Scientist: How does a small protein grip a patch of mostly greasy helices, rich in leucine and valine, while accommodating the charged groups around its edge? That is the problem at this site on a hydrogenase maturation protease from Planctomycetota.

The target sequence is: MTRAAKHRVMPTRGDAGGSRGRTVILGCGRWSMGDDQAGLRVAERLRAVLPSDVSVMADENPGVALLSAADPLDHLVIIDAAPADDAHPAGTYTVVDRDRLIETAGEGGSTHQVGVRVGLTILAALGTLSRRVSIFALFGRSFRRSLQMSPEVVAAVEAVAERIVQEVSASVRGERSCTS

The starting binder, a helical miniprotein of 93 residues, is: SAQKARLDRIAETVMNAVRELFANVPEIGRQLGQTAKEVIALLREVVENVVRKAEGNHSGDEEQREFVKELKAQLIAEFEKTKKEVEEAEAAQ

This is the structural model for those sequences.
């Protein structure tokens, strides 16, 4: 069983006075299946650099993690790999709208991609899905059994991590601004 | 009523999604190296979380409470069916 070894320095979920949602990041994938580990590796890198008030999880069973962790007030960031195709070469990424992912219902191929789609569908149908969802799809070349990622996917992991750090840092700074 | 029709559609959507997830149980066990017992525990957690989300969001008037009650019954039935199928597959090995 993959254990999300997050060190819990994050405040509890729930109602703080003047309540604003927190950022919750879920990296998805499988550690032993080549480029399918990309989302997990992004999460590991983010955990090393993001402030302690951002919850970061890496989980090979993300449908369950979504249902357990997500609250309506959070900014939910999901990172997952998908097979490259003609429109999306390996080593690239896109940011996918939550409504488009749910609507397409398209097969991503792996079980954890089904889990993410199913989890989002359930949360949306019940009206408990966060209003702010960012989904990063990294496009991989090989999903065969391997502990290594393709070089272009390694580079994409870095790019996505940097992009997410910028987005989270801008959001945290905006929320903490003082006016005189 | 329009609300009942909407709640019925929500229930159908949730149950179709749950069935799709539960249909992937053998693959989940294989990919994660989990025993049938561990997969069953995971599915129970799914059922509990879906009920919790429904209760938190749909616990208002009588139609919403009946919706939650019916959804819970359907989820439990689907979980028990899947549990039995997994146990039978395990016993056949």
């Amino acid at each position: 069983m993959t254990r999300a070894a997050k060190h819990r320095v994050m405040p509890t979920r729930g109602d703080a006075g003047g309540s604003r949602g927190r950022t919750v990041i879920l990296g998805c994938g499988r550690w032993s299946m080549g480029d399918d580990q990309a989302g997990l590796r992004v999460a590991e890198r983010l955990r090393a650099v993001l402030p302690s008030d951002v919850s970061v999880m890496a989980d090979e069973n993300p449908g369950v993690a979504l249902l357990s962790a997500a609250d309506p007030l959070d900014h939910l960031v999901i990172i997952d790999a998908a097979p490259a195709d003609d429109a999306h070469p390996a080593g690239t990424y896109t940011v996918v709208d939550r409504d488009r992912l749910i609507e397409t219902a398209g097969e991503g191929g792996s079980t954890h991609q089904v889990g993410v789609r199913v989890g989002l569908t359930i949360l949306a149908a019940l009206g408990t899905l966060s209003r702010r969802v960012s989904i990063f799809a990294l496009f991989g070349r090989s999903f065969r059994r391997s502990l290594q990622m393709s070089p272009e996917v390694v580079a994409a992991v870095e790019a996505v991590a940097e992009r997410i750090v910028q987005e989270v840092s801008a959001s945290v700074r905006g929320e903490r601004s003082c006016t005189s | 009523s329009a609300q009942k029709a909407r709640l019925d559609r929500i229930a159908e959507t949730v149950m179709n999604a749950v069935r799709e997830l539960f249909a992937n149980v053998p693959e989940i066990g294989r990919q994660l190296g989990q025993t049938a017992k561990e997969v069953i525990a995971l599915l129970r957690e799914v059922v509990e979380n879906v009920v919790r989300k429904a209760e938190g969001n749909h616990s208002g008037d009588e139609e919403q409470r009946e919706f939650v009650k019916e959804l819970k019954a359907q989820l439990i039935a689907e979980f028990e069916k899947t549990k039995k199928e997994v146990e039978e597959a395990e016993a056949a090995q």

Colleague: Every structure and every verdict on binding here is computed, not measured. The binder's first helix lies along target Val118, Ile122, Ala125 and Leu126, and its second crosses target Val64 and Leu67. Each mutant is compared with the template, the best design so far. Edited residues always belong to the binder, and the partners they touch belong to the target.

Scientist: Take Glu20Lys/Phe67His. Glu20 forms a salt bridge with Arg117 and rests against Val114 and Val118, while binder Phe67, in the third helix, grazes Leu126.

Colleague: That is predicted to impair binding severely. No reliable pose emerges, so there are no new contacts to read. Lysine puts like charges together, and histidine may weaken the binder's hydrophobic packing, but their effects can't be separated here.

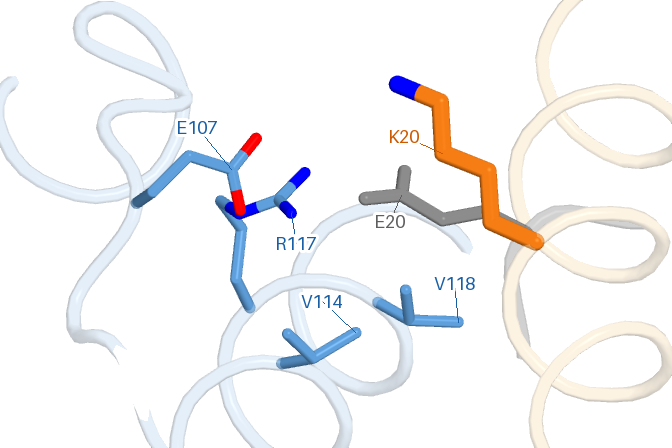
Glu20Lys near target Val114, Arg117 and Val118, with the old side chain gray, the new one orange and target residues blue. In every panel, a dashed line is a polar contact in that particular model; the text follows the consensus of the predictions, so the two can differ.

Scientist: What about Ala17Lys/Glu20Asp? Ala17 sits against Ile122, about a helical turn from Glu20 and its salt bridge.

Colleague: By the model, this mutant is far less likely to bind, and its placement is uncertain. A long, charged lysine probably fits poorly where a methyl group meets isoleucine. Aspartate keeps the negative charge but has less reach.

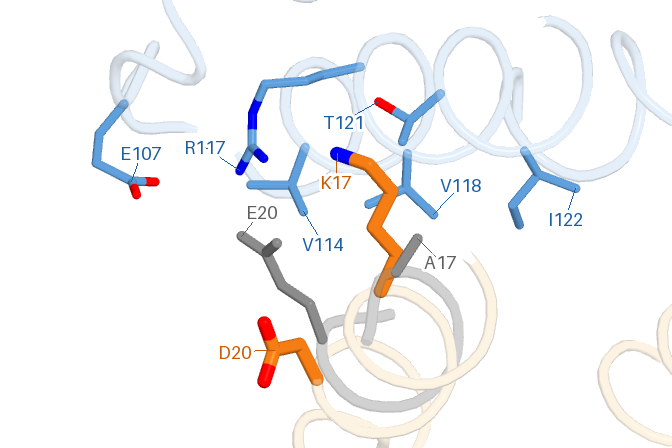
Ala17Lys/Glu20Asp beside target Arg117, Val118, Thr121 and Ile122.

Scientist: And Leu42Gly/Leu71Tyr? Leu42, in the second helix, touches Asn61 and Val64. Binder Leu71, in the third, only brushes Leu126.

Colleague: The calculation strongly disfavors it and settles on no convincing complex. Glycine removes a nonpolar side chain and tends to loosen helices, while tyrosine might crowd the binder's interior.

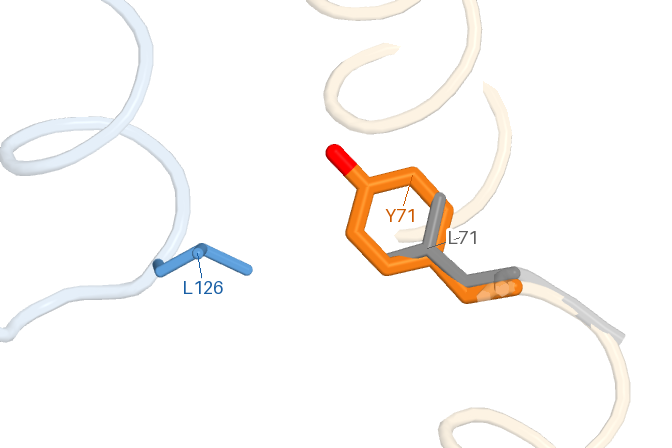
Leu71Tyr near target Leu126.

Scientist: Suppose we make Leu42Val/Val46Arg. That alters the same contact with Asn61 and Val64, along with Val46, which lightly touches Val64 and Leu67.

Colleague: It underperforms in silico. The pose shifts, Val42 has no stable partner, and Arg46 lies against Leu67 and Ser68. Binder Val18, Gln31 and Leu43 gain contacts, but binder Asn49 leaves Leu67, and Lys53 leaves Leu123 and Thr128. The new arrangement apparently fails to make up for those losses.

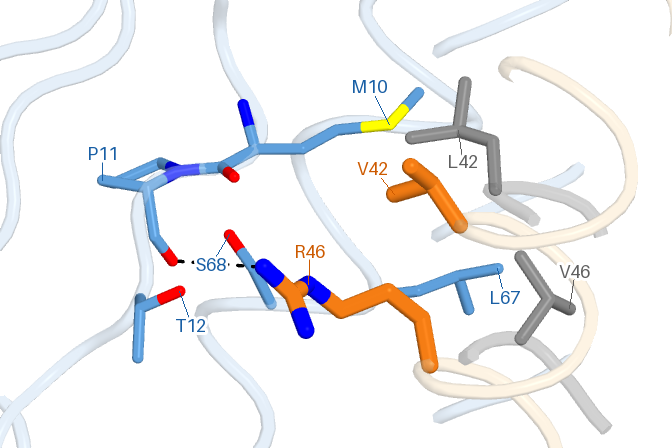
Val46Arg/Leu42Val with target Leu67 and Ser68, the old binder overlaid on the new pose.

Scientist: How does Leu21Thr/Lys53Asn fare? Leu21 covers Val118. Lys53 runs along Leu123 and Thr128 and hydrogen-bonds to the backbone of Ala70.

Colleague: Binding is predicted to suffer badly, with no dependable pose. Both replacements are shorter. Threonine offers less greasy surface, and asparagine probably can't span the distance that lysine does.

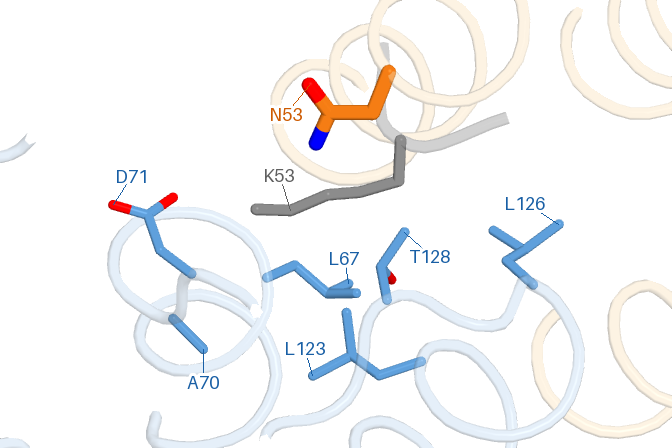
Lys53Asn among target Ala70, Asp71, Leu123 and Thr128.

Scientist: Consider Leu21Met/Lys53Arg, at the same positions facing Val118 and the Ala70 backbone.

Colleague: This pair is also heavily disfavored by the calculation. Met21 reaches both Val118 and Leu67, but Arg53 only skims Leu67, Ala70 and Asp71, without the backbone hydrogen bond. Binder Val50 gains Leu123, while binder Thr13, Val14 and Asn49 lose Ala125, Leu126 and Leu67, respectively. Preserving hydrophobicity and charge seems insufficient when the shapes change.

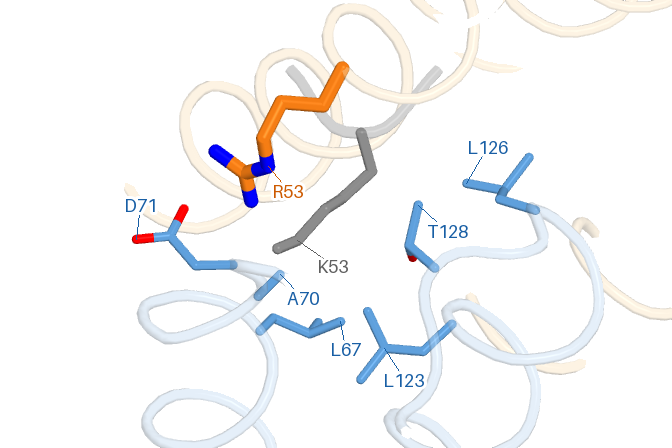
Lys53Arg near target Leu67, Ala70 and Asp71.

Scientist: What happens with Val18Leu/Glu20Lys? Val18 has only a glancing contact with Ile122, and Glu20 pairs with Arg117.

Colleague: It falls far below the template in silico, and the model can't place it with confidence. The larger leucine could disturb packing between the binder's helices, but the accompanying charge reversal leaves the cause open.

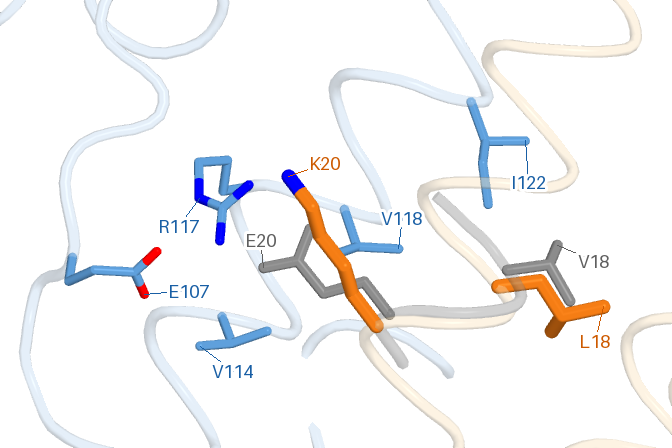
Glu20Lys/Val18Leu near target Arg117, Val118 and Ile122.

Scientist: Then Ala17Met/Leu21Phe, which enlarges the side chains facing Ile122 and Val118?

Colleague: The model makes it much less likely to bind. In a shifted pose, Met17 meets Ala105 and Thr121, and Phe21 meets Val114. Binder Val50 and Phe67 pick up contacts, but Thr13 and Val14 come away from Ala125 and Leu126. The added bulk may keep the first helix from lying flush.

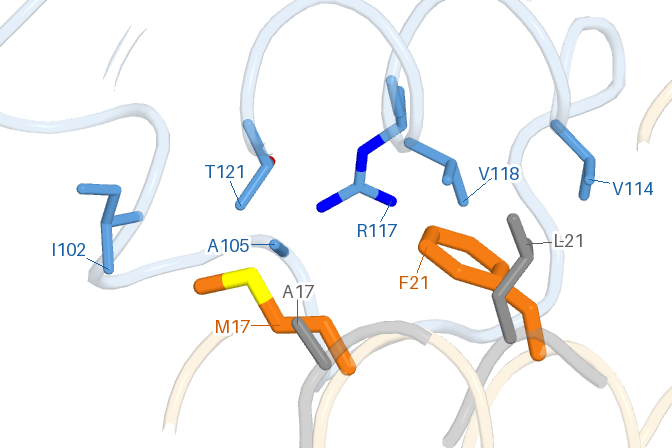
Ala17Met/Leu21Phe with target Ala105, Val114, Val118 and Thr121, the old binder overlaid on the new pose.

Scientist: Leu21Ser/Leu42Met changes the leucine on Val118 and the one on Asn61 and Val64. What follows?

Colleague: A large predicted impairment of binding. The binder adopts a different pose, with Ser21 at Val114 and Met42 at Thr111. Neither keeps its former partners, which suggests that the leucines help set how the helices sit on the target.

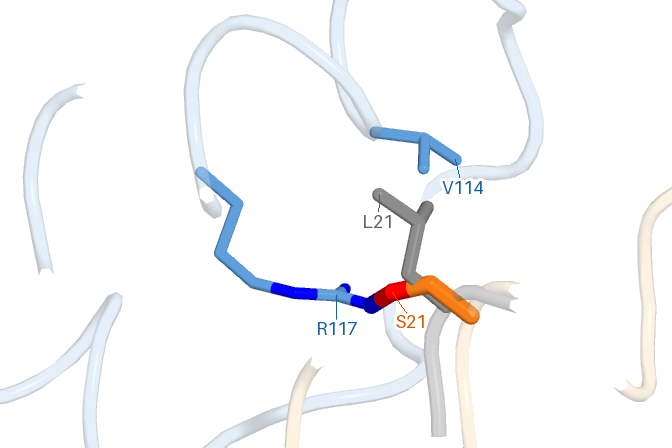
Leu21Ser near target Val114 and Arg117, the old binder overlaid on the new pose.

Scientist: How about Gln3Glu/Val50Ile? Gln3 has no consistent partner, and Val50, in the second helix, lies against Leu67 and Ile122.

Colleague: This mutant is predicted to improve binding, and it becomes the template, with both edits carried forward. Ile50 keeps the same partners, binder Ala17 gains Thr121, and Glu3 stays clear of the target. Isoleucine's extra carbon plausibly fills the greasy space better while keeping valine's branching, though a contribution from Glu3 can't be excluded.

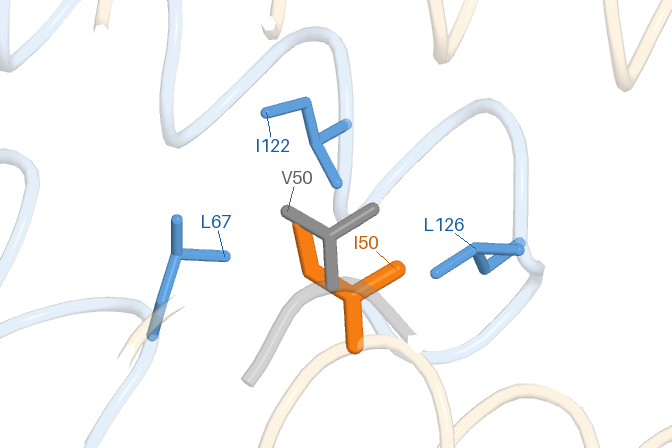
Val50Ile beside target Leu67, Ile122 and Leu126.

Scientist: On that template, what does Val14Trp/Ile28Tyr do? Val14 touches Leu126, and Ile28 now rests on Asn61.

Colleague: It underperforms by a wide margin in silico and yields no trustworthy pose. Aromatic rings may simply be too large for these positions, which compact, branched side chains occupy in the template.

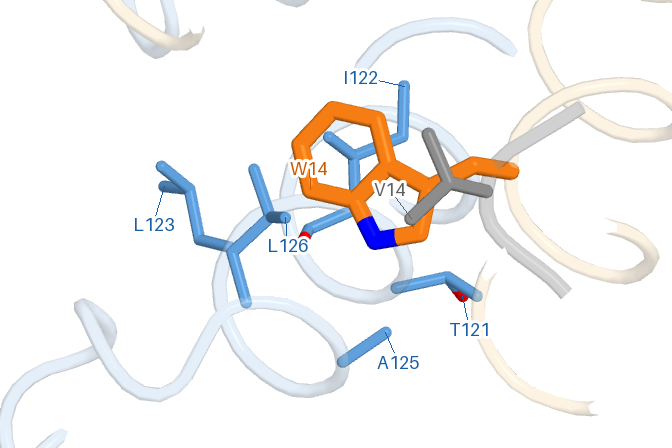
Val14Trp near target Ile122, Ala125 and Leu126.

Scientist: And Leu21Asn/Leu42Ile, where the leucines contact Val118 and Val64?

Colleague: The calculation disfavors it sharply, leaving the docking unresolved. Asparagine would press a polar amide against a nonpolar surface, a likely cost. Isoleucine stays greasy but branches closer to the backbone, so it may also fit differently.

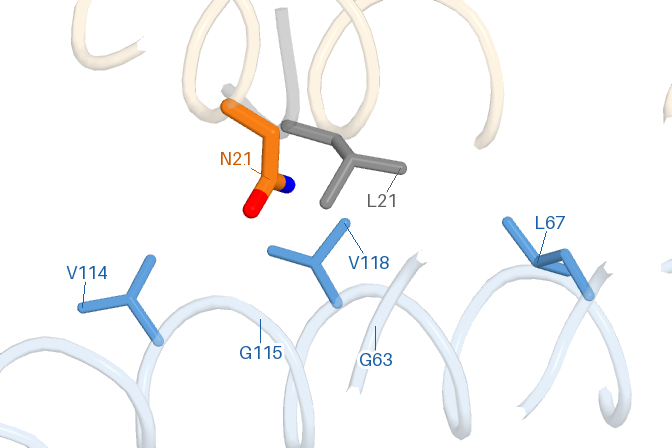
Leu21Asn among target Gly63, Leu67, Val114 and Val118.

Scientist: Take Glu20Lys/Val25Ile. Glu20 still bridges to Arg117 and touches Val114 and Val118, while Val25 just reaches Asn61 and Val64.

Colleague: It is far less likely to bind, by the model, and no clear pose appears. There could be charge repulsion at position 20 or crowding at position 25, but there are no contacts to distinguish them.

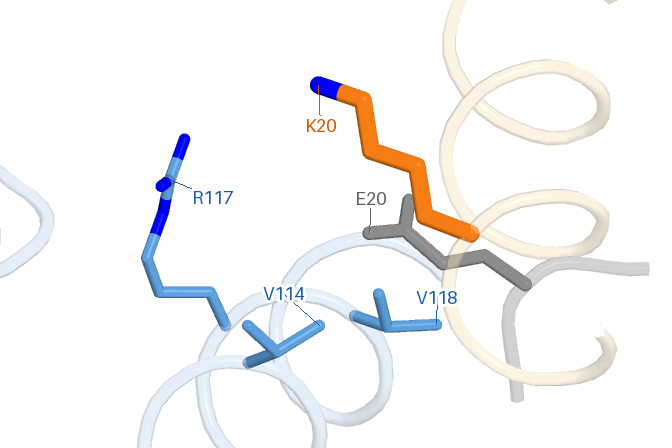
Glu20Lys facing target Val114, Arg117 and Val118.

Scientist: What about Glu20Lys/Glu45Gly? Besides Glu20's link to Arg117, it changes Glu45, which in this template forms a salt bridge with Arg8.

Colleague: Predicted binding is essentially unchanged, and the template stays. Lys20 still lies against Val118, presumably through its hydrocarbon stem, and Gly45 has no lasting contact. So neither salt bridge looks indispensable here. That casts suspicion on the edits that accompany Glu20Lys in the earlier mutants, especially Val25Ile on this same template, although Gly45 could be compensating somehow.

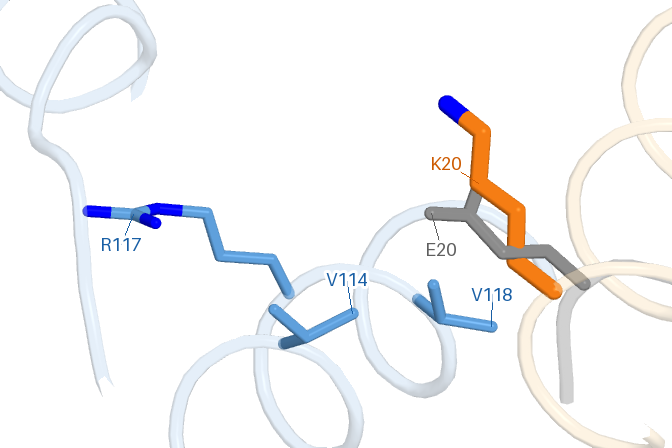
Glu20Lys alongside target Val114, Arg117 and Val118.

Scientist: Now Val18Trp/Glu20Gly. Val18 is at the edge of Ile122, and Glu20 lies across Val114 and Val118 next to Arg117.

Colleague: This is predicted to impair binding greatly, without a credible pose. Tryptophan could overfill the space around position 18. Glycine, unlike lysine, leaves nothing to cover Val118 and may destabilize the helix.

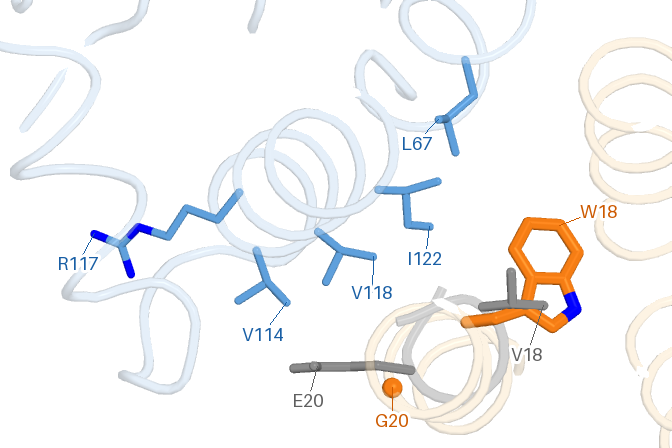
Glu20Gly/Val18Trp near target Val114, Arg117, Val118 and Ile122.

Scientist: What of Gly33Pro/Ala54Asp? Gly33 is in a loop with no regular target contact, and Ala54, in the second helix, grazes Leu126.

Colleague: It underperforms drastically in silico, and its position on the target is undetermined. Proline might not permit the turn that glycine allows, and aspartate would bring a charge up against a leucine. Either could be responsible.

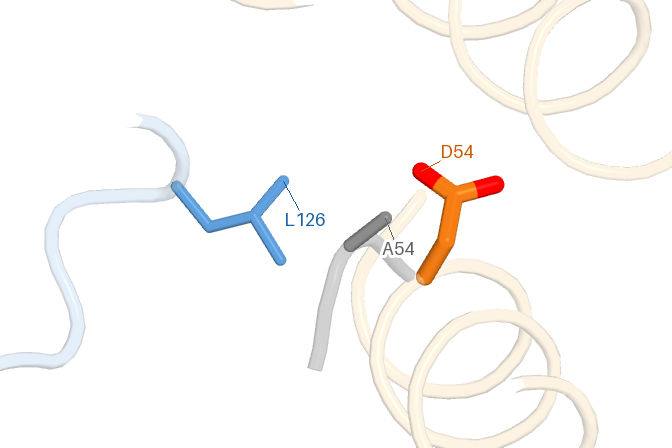
Ala54Asp near target Leu126.

Scientist: And Ile10Val/Leu21Glu? Ile10 sits on Ala125, and Leu21 on Val118.

Colleague: The calculation strongly disfavors this mutant. Val10 keeps Ala125, and Glu21 still touches Val118 while forming a salt bridge with Arg117. But the pose moves: binder Ile50 gains Gly119, while Val14, Ala17 and Glu20 lose Leu126, Ile122 and Val118, respectively. The new charge pair seems a poor exchange for that nonpolar packing.

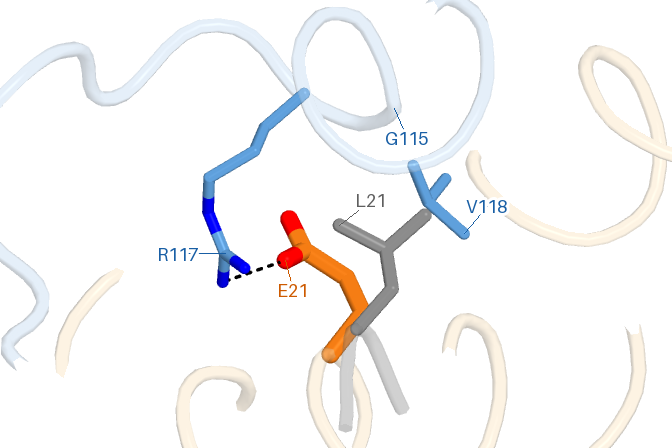
Leu21Glu with target Gly115, Arg117 and Val118, the old binder overlaid on the new pose.

Scientist: How does Pro26Thr/Gln34Leu compare? Pro26 is in the first helix and Gln34 in the following loop, and neither holds a contact with the target.

Colleague: By the model it is more likely to bind, so both edits join the template. Neither new residue has a steady partner either. Binder Val25 settles against Asn61, while binder Gln31 loses a hydrogen bond to Arg30. The contacts don't really explain the gain, though replacing proline might let the helix adjust.

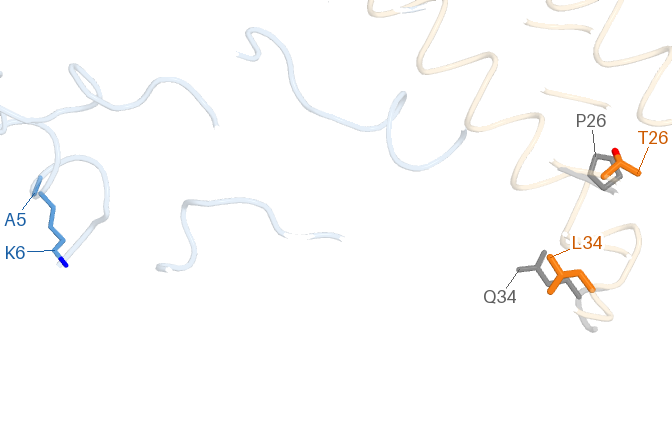
Gln34Leu/Pro26Thr with target Ala5 and Lys6.

Scientist: Which design comes out best overall?

Colleague: That one, carrying Gln3Glu/Pro26Thr/Gln34Leu/Val50Ile. It far outperforms the starting binder in silico, and its interface is predicted with confidence.

Its sequence is: SAEKARLDRIAETVMNAVRELFANVTEIGRQLGLTAKEVIALLREVVENIVRKAEGNHSGDEEQREFVKELKAQLIAEFEKTKKEVEEAEAAQ

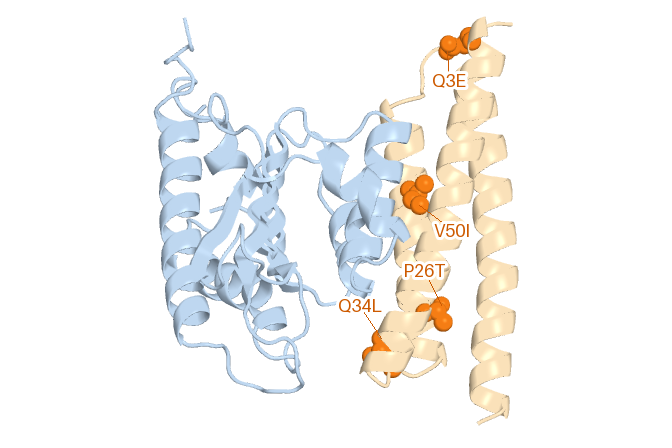
The final complex, with the target pale blue, the binder pale orange and side chains that differ from the start as orange spheres.

Scientist: So what does this target want from a binder?

Colleague: The predictions favor a closely fitted, mainly nonpolar face across two helices. On the binder's first helix, Ile10 and Thr13 meet target Ala125, Val14 meets Leu126, a small Ala17 fits against Thr121 and Ile122, and Leu21 covers Gly63 and Val118. Binder Val25 and Ile28 rest near target Asn61. On the second helix, Leu42 and Val46 cover target Val64, and Ile50 spans Leu67 and Ile122.

At the rim, they favor long side chains that combine packing with a polar tip. In the final model, binder Lys53 lies along target Leu67 and Leu123, hydrogen-bonds to the Ala69 backbone and pairs with Asp71, while binder Asn57 bonds to the backbone of Leu126 and Gly127. Binder Glu20 pairs with target Arg117, though lysine is tolerated there in one combination.

They disfavor mutants that put bulk at binder positions 14, 17 or 18, bring charge into the greasy center, or replace Leu21, Leu42 or Lys53. Because the edits come in pairs, these preferences are inferences. The favored mutants keep that nonpolar face, with only a small enlargement at position 50 and other changes away from the contact surface.